Recognition of ribosomal protein bL21 by a nanobody, one mutant at a time

The target is the large ribosomal subunit protein bL21 from bacteria, a component of the ribosome's large subunit. The sequence studied here, which may be one domain of the protein, is: MYAVVKTGGKQYRVEENQVLQVELMGDIGESISLTPLMLVDGSTVLAKPSELENVNVNAEIVDRGKSKKITGFTYKNKSNQRRRWGHRQNYNEIKITSISRNK

The site lies mostly on strands, with loops at its edge. Its greasy part is formed by Y2, V4, L37, M38, V40 and V45, with A47 in a nearby loop. Beside this lies a more polar stretch, K10, Q11, Y12, R13 and Q18, in which K10 and R13 carry positive charge. The loop residues G42 and S43 complete the surface.

The binder is a nanobody, a single antibody domain that meets its target through three loops, CDR1, CDR2 and CDR3. Its residues are numbered sequentially along the chain. The starting design is: QVQLQESGGGLVQAGGSLRLSCAASGSISSTDIMGWYRQAPGKEREFVAGILVSVLTEYADSVKGRFTISRDNAKNTVYLQMNSLKPEDTAVYYCAVEKPGPGLIPWDTESYYDYWGQGTQVTVSS

Predicted starting complex, target first:
């Protein structure tokens, strides 16, 4: 069983007890709920909003870190001119504590 | 193993429409992402659109609103409806299927797609 969740403008396939890197969501130890877009359980797929009302995806923030270096680019026609450079983005590690369906 | 066969490419005038199809055979799950990439002459291959379980879709900004991806899971076939075509859409269009795994969904990350078709040429004349 896995869920698809959306956070930080990105979508993730998640399972219970999985740790994943996401955009910053809060402080270490904080419990959070993730918005389910889909639940897949064997051959069963729940994707309608009415089906997802009873789907809960809970996680805990377990760490904070910086991602690997990211190189920036300037688009001459669409953005301010900037030198090519690298920087690292802050992220949280979150642990999926439960994926459940309420009746 | 997965085999992919694209069809529906051709020559069309600007403003016209084409519908691409990609039939998949072999070991493919309805939970695998199927997607379209394209490569114009002298350019890097770029993401066009992707679909998961006929429900979740993602599009490159350059085609959003003009292209529609759909999937028939019973036939393991993905479609790309291309409307309002521009000369800039001229490219070889490739169908691809991901290697499934947990974590970030790899819509536009080429290295997560393990299976590729041979490509179909789309040419848009002015």
């Amino acid at each position: 069983m896995y869920a698809v969740v959306k956070t930080g403008g990105k979508q993730y396939r998640v399972e219970e007890n999985q740790v994943l890197q996401v955009e910053l969501m809060g402080d270490i130890g904080e419990s959070i709920s993730l918005t389910p877009l889909m639940l897949v359980d064997g051959s069963t797929v729940l994707a309608k909003p009415s089906e997802l009302e009873n789907v809960n995806v809970n996680a805990e923030i377990v760490d904070r870190g910086k991602s690997k270096k990211i190189t920036g680019f300037t688009y001459k026609n669409k953005s301010n001119q900037r030198r090519r450079w690298g920087h690292r983005q802050n992220y949280n590690e979150i642990k999926i504590t439960s994926i459940s369906r309420n009746k | 193993q997965v085999q992919l066969q694209e069809s529906g490419g051709g020559l069309v005038q600007a403003g016209g429409s084409l519908r691409l199809s990609c039939a998949a055979s072999g070991s493919i799950s309805s939970t695998d992402i199927m997607g379209w990439y394209r490569q114009a002459p002298g350019k890097e291959r770029e993401f066009v659109a992707g679909i998961l379980v006929s429900v979740l879709t993602e599009y490159a900004d350059s085609v959003k609103g003009r292209f529609t991806i759909s999937r028939d899971n019973a036939k393991n076939t993905v479609y790309l409806q291309m409307n309002s075509l521009k000369p800039e859409d001229t490219a070889v269009y490739y169908c691809a299927v991901e290697k499934p795994g947990p974590g970030l969904i790899p819509w536009d990350t080429e290295s997560y797609y393990d299976y590729w078709g041979q490509g179909t040429q789309v040419t848009v004349s002015s």

Every structure and every binding outcome described here is computed, not measured, and whether any of these designs really binds is unknown.

In the starting model, T31 of CDR1 touches target Y2. In CDR2, L52, V53 and L56 cover M38, with V53 also reaching V45 and L56 reaching V4, while V55 sits against A47. CDR3 does the most varied work. E98 forms a salt bridge with R13, and G101 and G103 use their backbones to hydrogen-bond to R13. L104 lies against K10 and Y12, I105 nestles among V4, Q11, Y12 and R13 while its backbone pairs with that of Q11, and W107 hydrogen-bonds to Q11. This design is the first parent.

The first mutant carries T31→Q + V55→Y + I105→R. The modelled effect on target engagement is a large reduction relative to the parent, which stays in place. In the parent these residues contact Y2, A47 and the V4–Q11–Y12–R13 cluster respectively. The mutant gives no reliable placement, so its own contacts cannot be read. One plausible factor is charge, since R105 would put a positive group close to target R13, but the three substitutions are not separated.

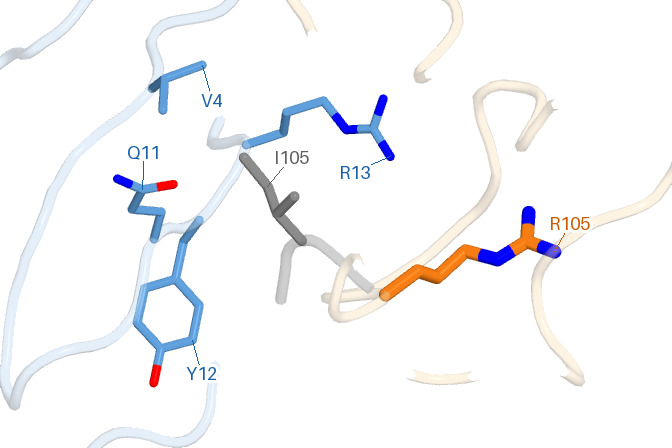
The substitution I105→R, laid onto the parent's pose, near target residues V4, Q11, Y12 and R13; the old side chain is gray, the new one orange and the target blue. Only one of the repeated predictions is pictured each time, with dashes for its possible hydrogen bonds; only those that persist from model to model count as bonds in the text.

The next mutant carries G103→I + L104→I + W107→H, all in CDR3. This form of the binder is predicted to grip the target far less tightly, and the parent is kept. The parent's G103 pairs with R13 through its backbone, L104 covers K10 and Y12, and W107 hydrogen-bonds to Q11. No trustworthy pose emerges for the mutant. Isoleucine adds bulk where glycine has no side chain, which may contribute, though the trio cannot be untangled.

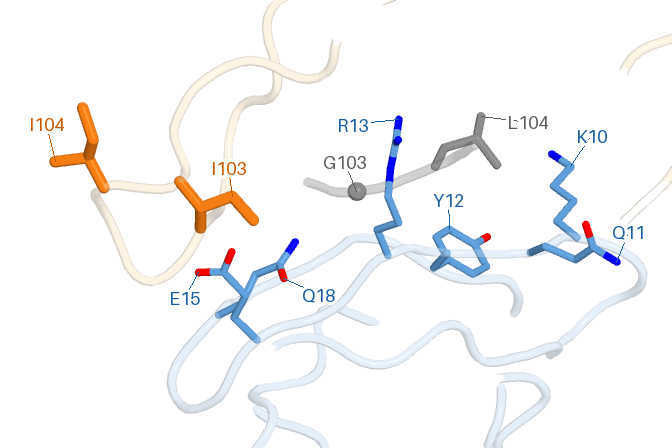
The substitutions G103→I and L104→I, laid onto the parent's pose, near target residues K10, Q11, Y12, R13, E15 and Q18.

P102→N is a single substitution in CDR3. In the binder it is expected to leave affinity for the target about where it was, and the parent is retained. P102 only grazes R13 and Q18. N102, whose side chain is polar, instead hydrogen-bonds to target E15 and rests against it. The added contact apparently brings little net benefit, and the model does not show what offsets it.

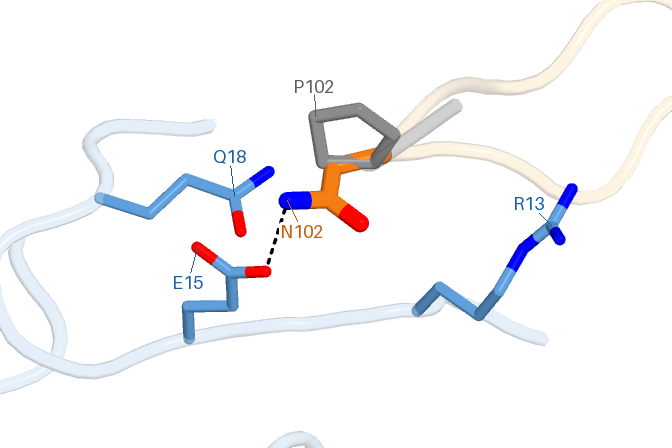
The substitution P102→N near target residues R13, E15 and Q18.

With S30→R + T31→D in CDR1 and Y112→H near the end of CDR3, the binder is expected to bind more tightly, and all three substitutions pass into the new parent. S30 had no steady contact with the target, whereas the R30 side chain hydrogen-bonds to the backbone of G42. D31 still touches Y2, as T31 did, and now hydrogen-bonds to it as well. Residue 112 makes no steady contact before or after. The new polar contacts in CDR1 are a reasonable explanation, but no single substitution can be credited.

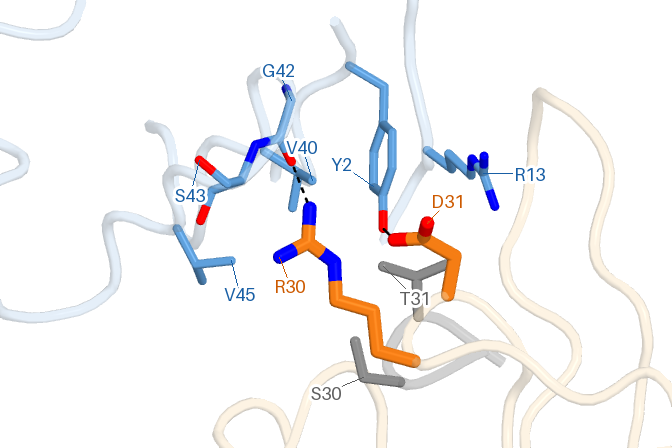
The substitutions S30→R and T31→D near target residues Y2, R13, V40, G42, S43 and V45.

Next come D31→T + P102→E + I105→V, the first of which restores the original threonine. The upshot for this mutant is that it is predicted to bind the target far worse, so the parent stands. The parent's D31 bonds to Y2, P102 lies only at the fringe of R13, E15 and Q18, and I105 fills its cluster. The mutant's binding mode is not resolved with any confidence. Valine is smaller than isoleucine and may fill that cluster less well, but the shares of the three changes remain unknown.

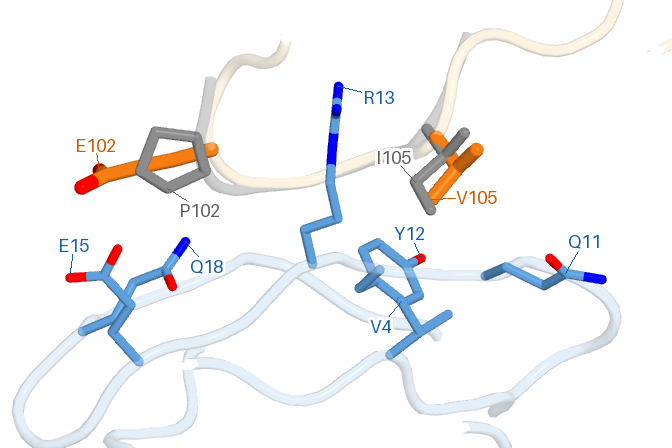
The substitutions P102→E and I105→V near target residues V4, Q11, Y12, R13, E15 and Q18.

V55→T + L104→F + I105→T alters one residue of CDR2 and two neighbors in CDR3. By prediction it is likely a serious setback, and the parent does not change. V55 rests on A47, L104 on K10 and Y12, and I105 on its four-residue cluster. Again the model offers no dependable arrangement for the replacements. Threonine is more polar than the valine and isoleucine it replaces, which may suit these greasy contacts poorly, although phenylalanine's part cannot be isolated.

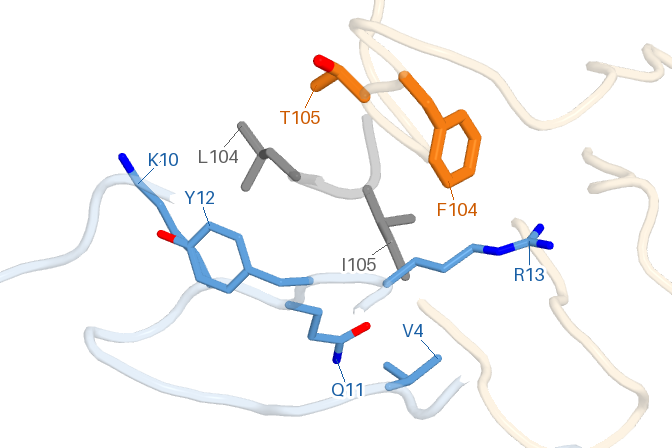
The substitutions L104→F and I105→T, laid onto the parent's pose, near target residues V4, K10, Q11, Y12 and R13.

G103→T tests the CDR3 glycine alone. Its modelled effect on target engagement is a large reduction relative to the parent, which remains. The contacts do not explain this. T103 keeps the backbone pairing with R13, hydrogen-bonds to Q18 and touches Y12 and L20, while the binder's E98 forms a salt bridge with R13. A possible cost is the added side chain itself at a position where the parent has none.

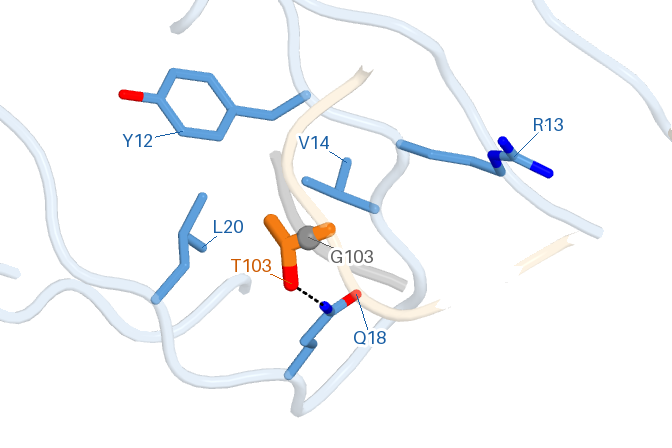
The substitution G103→T near target residues Y12, R13, V14, Q18 and L20.

K99→R exchanges one positively charged CDR3 residue for another. The K99→R form of the binder is predicted to grip the target about as tightly as the parent, and lysine is kept. Neither side chain has a steady contact with the target. With charge conserved and no contact at stake, a small effect is unsurprising.

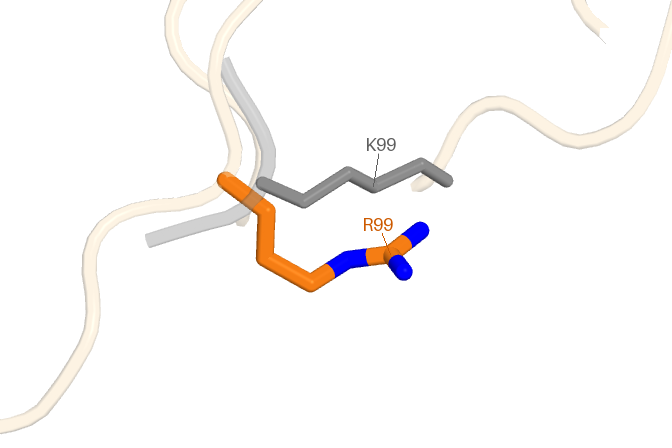
The substitution K99→R, with no target residue close enough to be drawn.

G103→E returns to the glycine, this time with an acidic side chain. In the binder it is expected to lower affinity for the target greatly, and G103 stays. The parent's backbone pairing with R13 cannot be confirmed in the mutant, for which no pose is reliable. A negative charge near R13 might look attractive, yet it does not rescue the design; as with threonine, the extra bulk may be the difficulty.

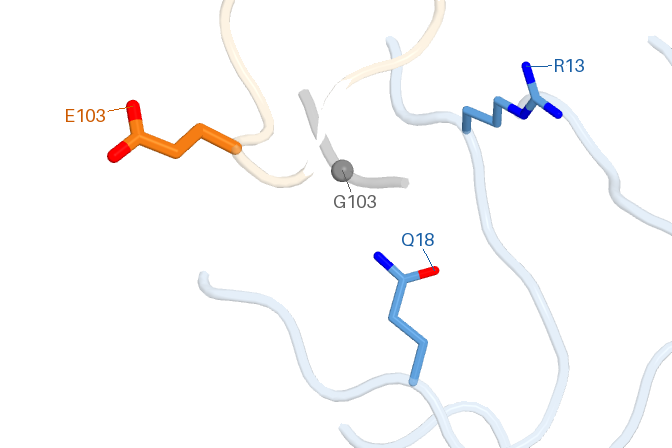
The substitution G103→E, laid onto the parent's pose, near target residues R13 and Q18.

With P106→Y, a single substitution in CDR3, the binder is expected to bind more tightly, and Y106 joins the parent. Neither proline nor tyrosine makes a steady contact with the target, so the interface offers no direct reason. Position 106 does lie between I105 and W107, both of which touch the target, and an indirect effect on the loop is possible but not shown.

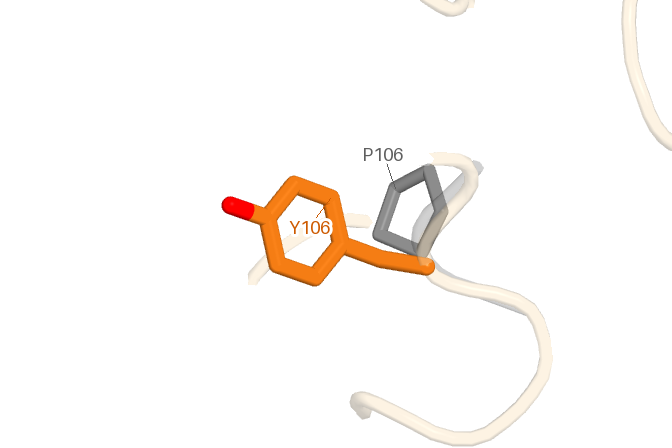
The substitution P106→Y, with no target residue close enough to be drawn.

D31→W places a large aromatic side chain in CDR1. For this mutant the result is that it is predicted to bind the target far worse, and D31 is retained. The aspartate touches Y2 and hydrogen-bonds to it. W31 loses both interactions and lies against V40 instead. The greasy contact with V40 apparently does not compensate for the lost engagement of Y2.

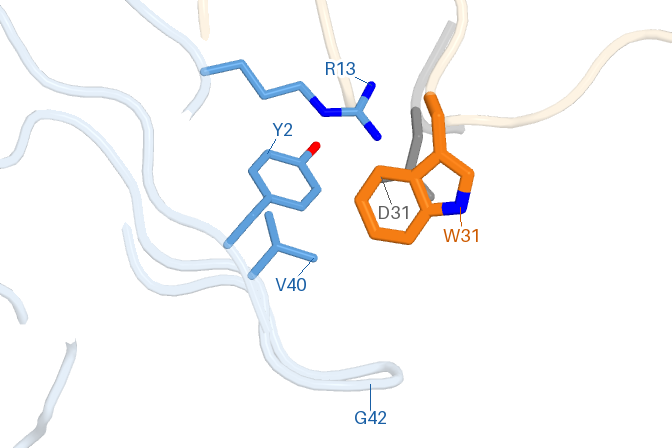
The substitution D31→W near target residues Y2, R13, V40 and G42.

L104→V shortens a greasy side chain in CDR3. By prediction it is likely a setback, clear but not among the largest, and the parent keeps its leucine. L104 covers both K10 and Y12, while V104 still meets Y12 but no longer K10. The smaller side chain probably covers less of the target here.

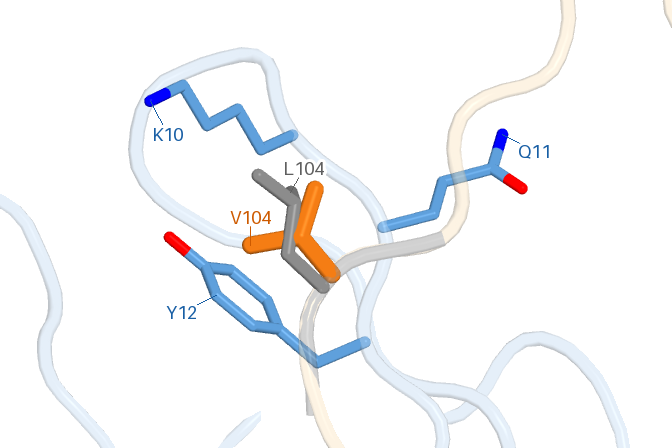
The substitution L104→V near target residues K10, Q11 and Y12.

G103→I + L104→I + I105→P changes three consecutive CDR3 residues. The modelled effect on target engagement is a large reduction relative to the parent, which is left unaltered. These residues provide the backbone pairings with R13 and Q11 and the side-chain contacts with K10, Y12 and V4. None can be traced confidently in the mutant. Bulk in place of glycine is again a possible factor, but the test does not apportion the loss.

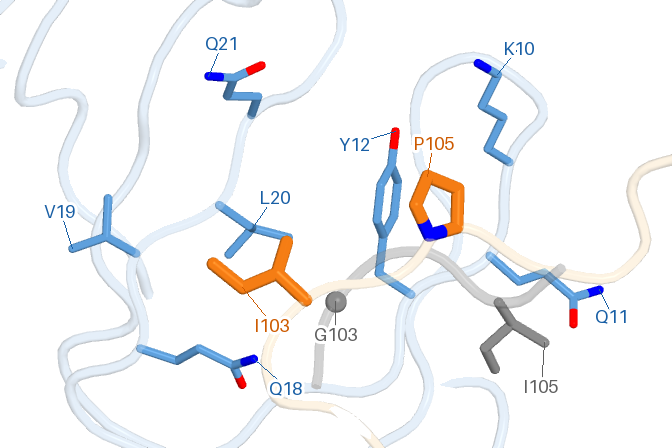
The substitutions G103→I and I105→P near target residues K10, Q11, Y12, Q18, V19, L20 and Q21.

D31→N + V53→G + I105→L touches all three loops. This form of the binder is predicted to grip the target far less tightly, and none of the changes is adopted. N31 keeps both the hydrogen bond and the contact with Y2. G53 merely brushes M38 and loses V45. L105 retains V4, Q11, Y12 and the backbone pairing with Q11 but gives up R13. Glycine's missing side chain fits the loss in CDR2, though the contributions of positions 53 and 105 cannot be divided.

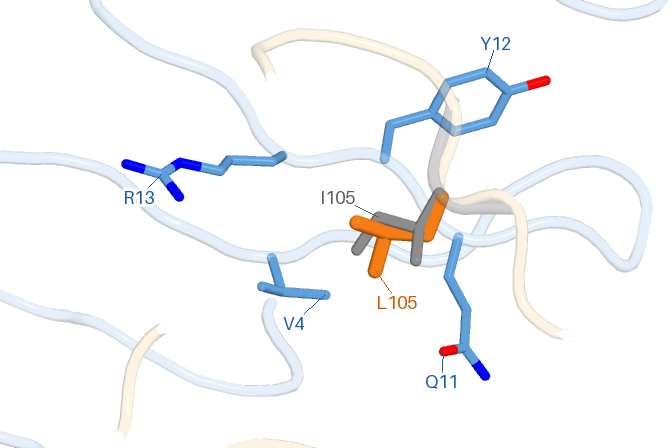
The substitution I105→L near target residues V4, Q11, Y12 and R13.

V55→W + G101→D + L104→Y introduces two large aromatics and an acid. In the binder this combination is expected to lower affinity for the target greatly, and the parent persists. V55 sits on A47, G101 now only skims R13, and L104 covers K10 and Y12. The mutant has no well-defined placement. The larger side chains at 55 and 104 may crowd the interface, but that is unproven for either one.

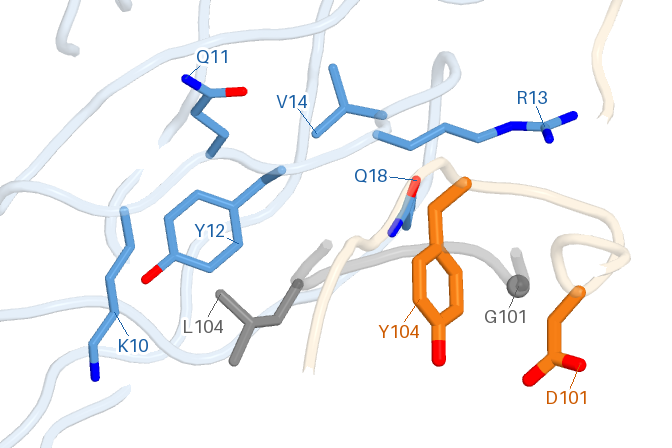
The substitutions G101→D and L104→Y, laid onto the parent's pose, near target residues K10, Q11, Y12, R13, V14 and Q18.

I105→V now appears alone. With it, the binder is expected to bind far less tightly, and I105 is kept. V105 preserves the backbone pairing with Q11 and still touches Q11 and Y12, but its contacts with V4 and R13 disappear. Valine is the smaller side chain, and it probably leaves part of this cluster unfilled.

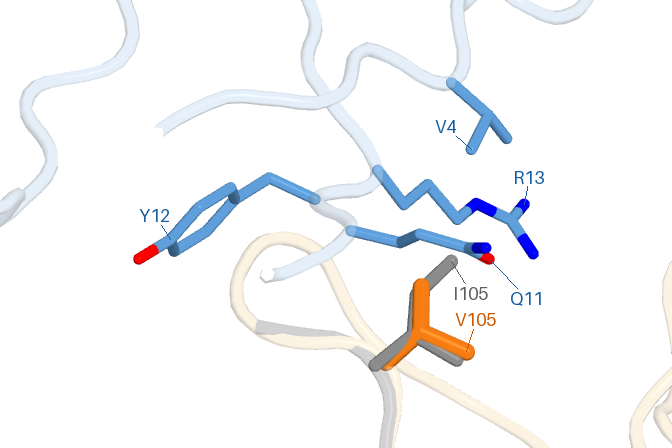
The substitution I105→V near target residues V4, Q11, Y12 and R13.

L56→V + P102→Y + G103→R combines one CDR2 change with two in CDR3. The verdict on this mutant is that it is predicted to bind the target far worse, and the parent holds. V56 keeps the contacts with V4, L37 and M38, and Y102 barely meets R13. R103 keeps the backbone pairing with R13 and leans on Q18. Elsewhere, D31 gains a backbone hydrogen bond to R13, and P100 settles against the same residue. The contacts alone do not account for the loss; R103 does bring positive charge near R13, which may be unfavorable.

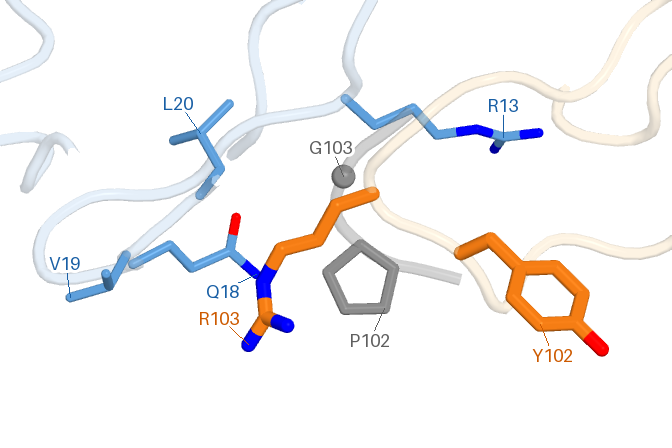
The substitutions P102→Y and G103→R near target residues R13, Q18, V19 and L20.

V53→T + E58→Q in CDR2 and P100→L in CDR3 make up the next mutant. By prediction it is likely an improvement, and all three substitutions enter the parent. T53 still covers M38 but loses V45, and residue 58 only skims Q11 in either form. P100 barely meets R13, whereas L100 rests against it and forms a backbone hydrogen bond to it. The added engagement of R13 is the most visible gain, but the benefit cannot be assigned to L100 alone.

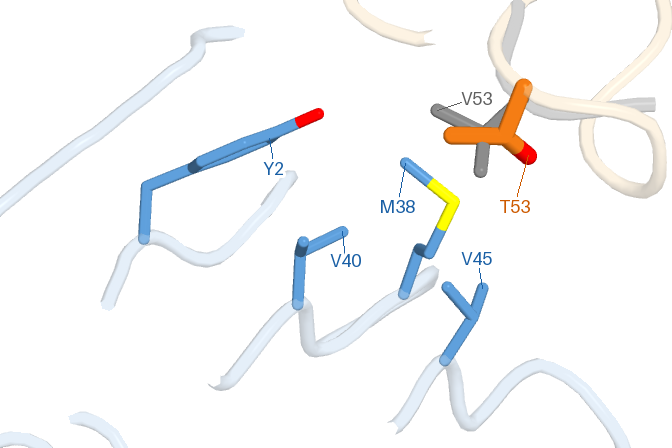
The substitution V53→T near target residues Y2, M38, V40 and V45.

This last parent is the best design overall, and it is predicted to bind far better than the starting one. It differs by S30→R, T31→D, V53→T, E58→Q, P100→L, P106→Y and Y112→H. Its sequence is: QVQLQESGGGLVQAGGSLRLSCAASGSISRDDIMGWYRQAPGKEREFVAGILTSVLTQYADSVKGRFTISRDNAKNTVYLQMNSLKPEDTAVYYCAVEKLGPGLIYWDTESHYDYWGQGTQVTVSS

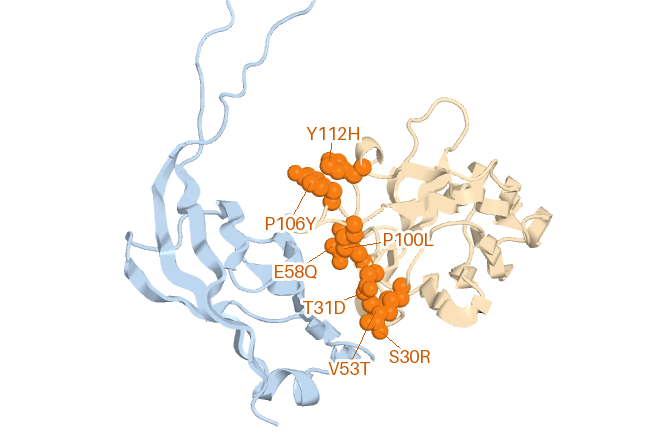
The whole complex, with the target in pale blue, the binder in pale orange, and the side chains that differ from the starting design as orange spheres.

Taken together, the predictions favor a binder that covers bL21's greasy patch with well-sized side chains and meets the neighboring polar stretch largely through the CDR3 backbone. Position 105 is the most clearly defined: isoleucine reaches V4, Q11, Y12 and R13, and even valine, tested alone, brings a large predicted loss. Leucine suits 104, where it covers K10 and Y12; valine alone is worse, while isoleucine, phenylalanine and tyrosine appear only in failing combinations. Position 103 favors glycine. Threonine and glutamate each fail there alone, and isoleucine and arginine fail in company, even though some of these mutants retain the backbone pairing with R13.

In CDR1, the predictions favor a small polar residue at 31 that engages Y2. Aspartate does so in the best design, whereas tryptophan loses that contact and much of the predicted affinity. Arginine at 30 adds a hydrogen bond to the backbone of G42, though its benefit was never separated from that of its companions.

In CDR2, L52, T53, V55 and L56 cover M38, with V55 also reaching A47 and L56 reaching V4. Position 53 accepts threonine in a favorable combination, while glycine loses most of its contact. The case for keeping valine at 55 and leucine at 56 is weaker, because their replacements were tried only alongside other changes. The same caution applies to W107, which contacts Q11.

Leucine at 100 is a promising partner for R13, and tyrosine at 106 helps for reasons the contacts do not reveal. Position 102 tolerates asparagine, and 99 tolerates arginine, without clear gain. Above all, the predictions advise against adding side chains at 103 or trimming 104 and 105, and they show that a new contact is no guarantee of tighter binding.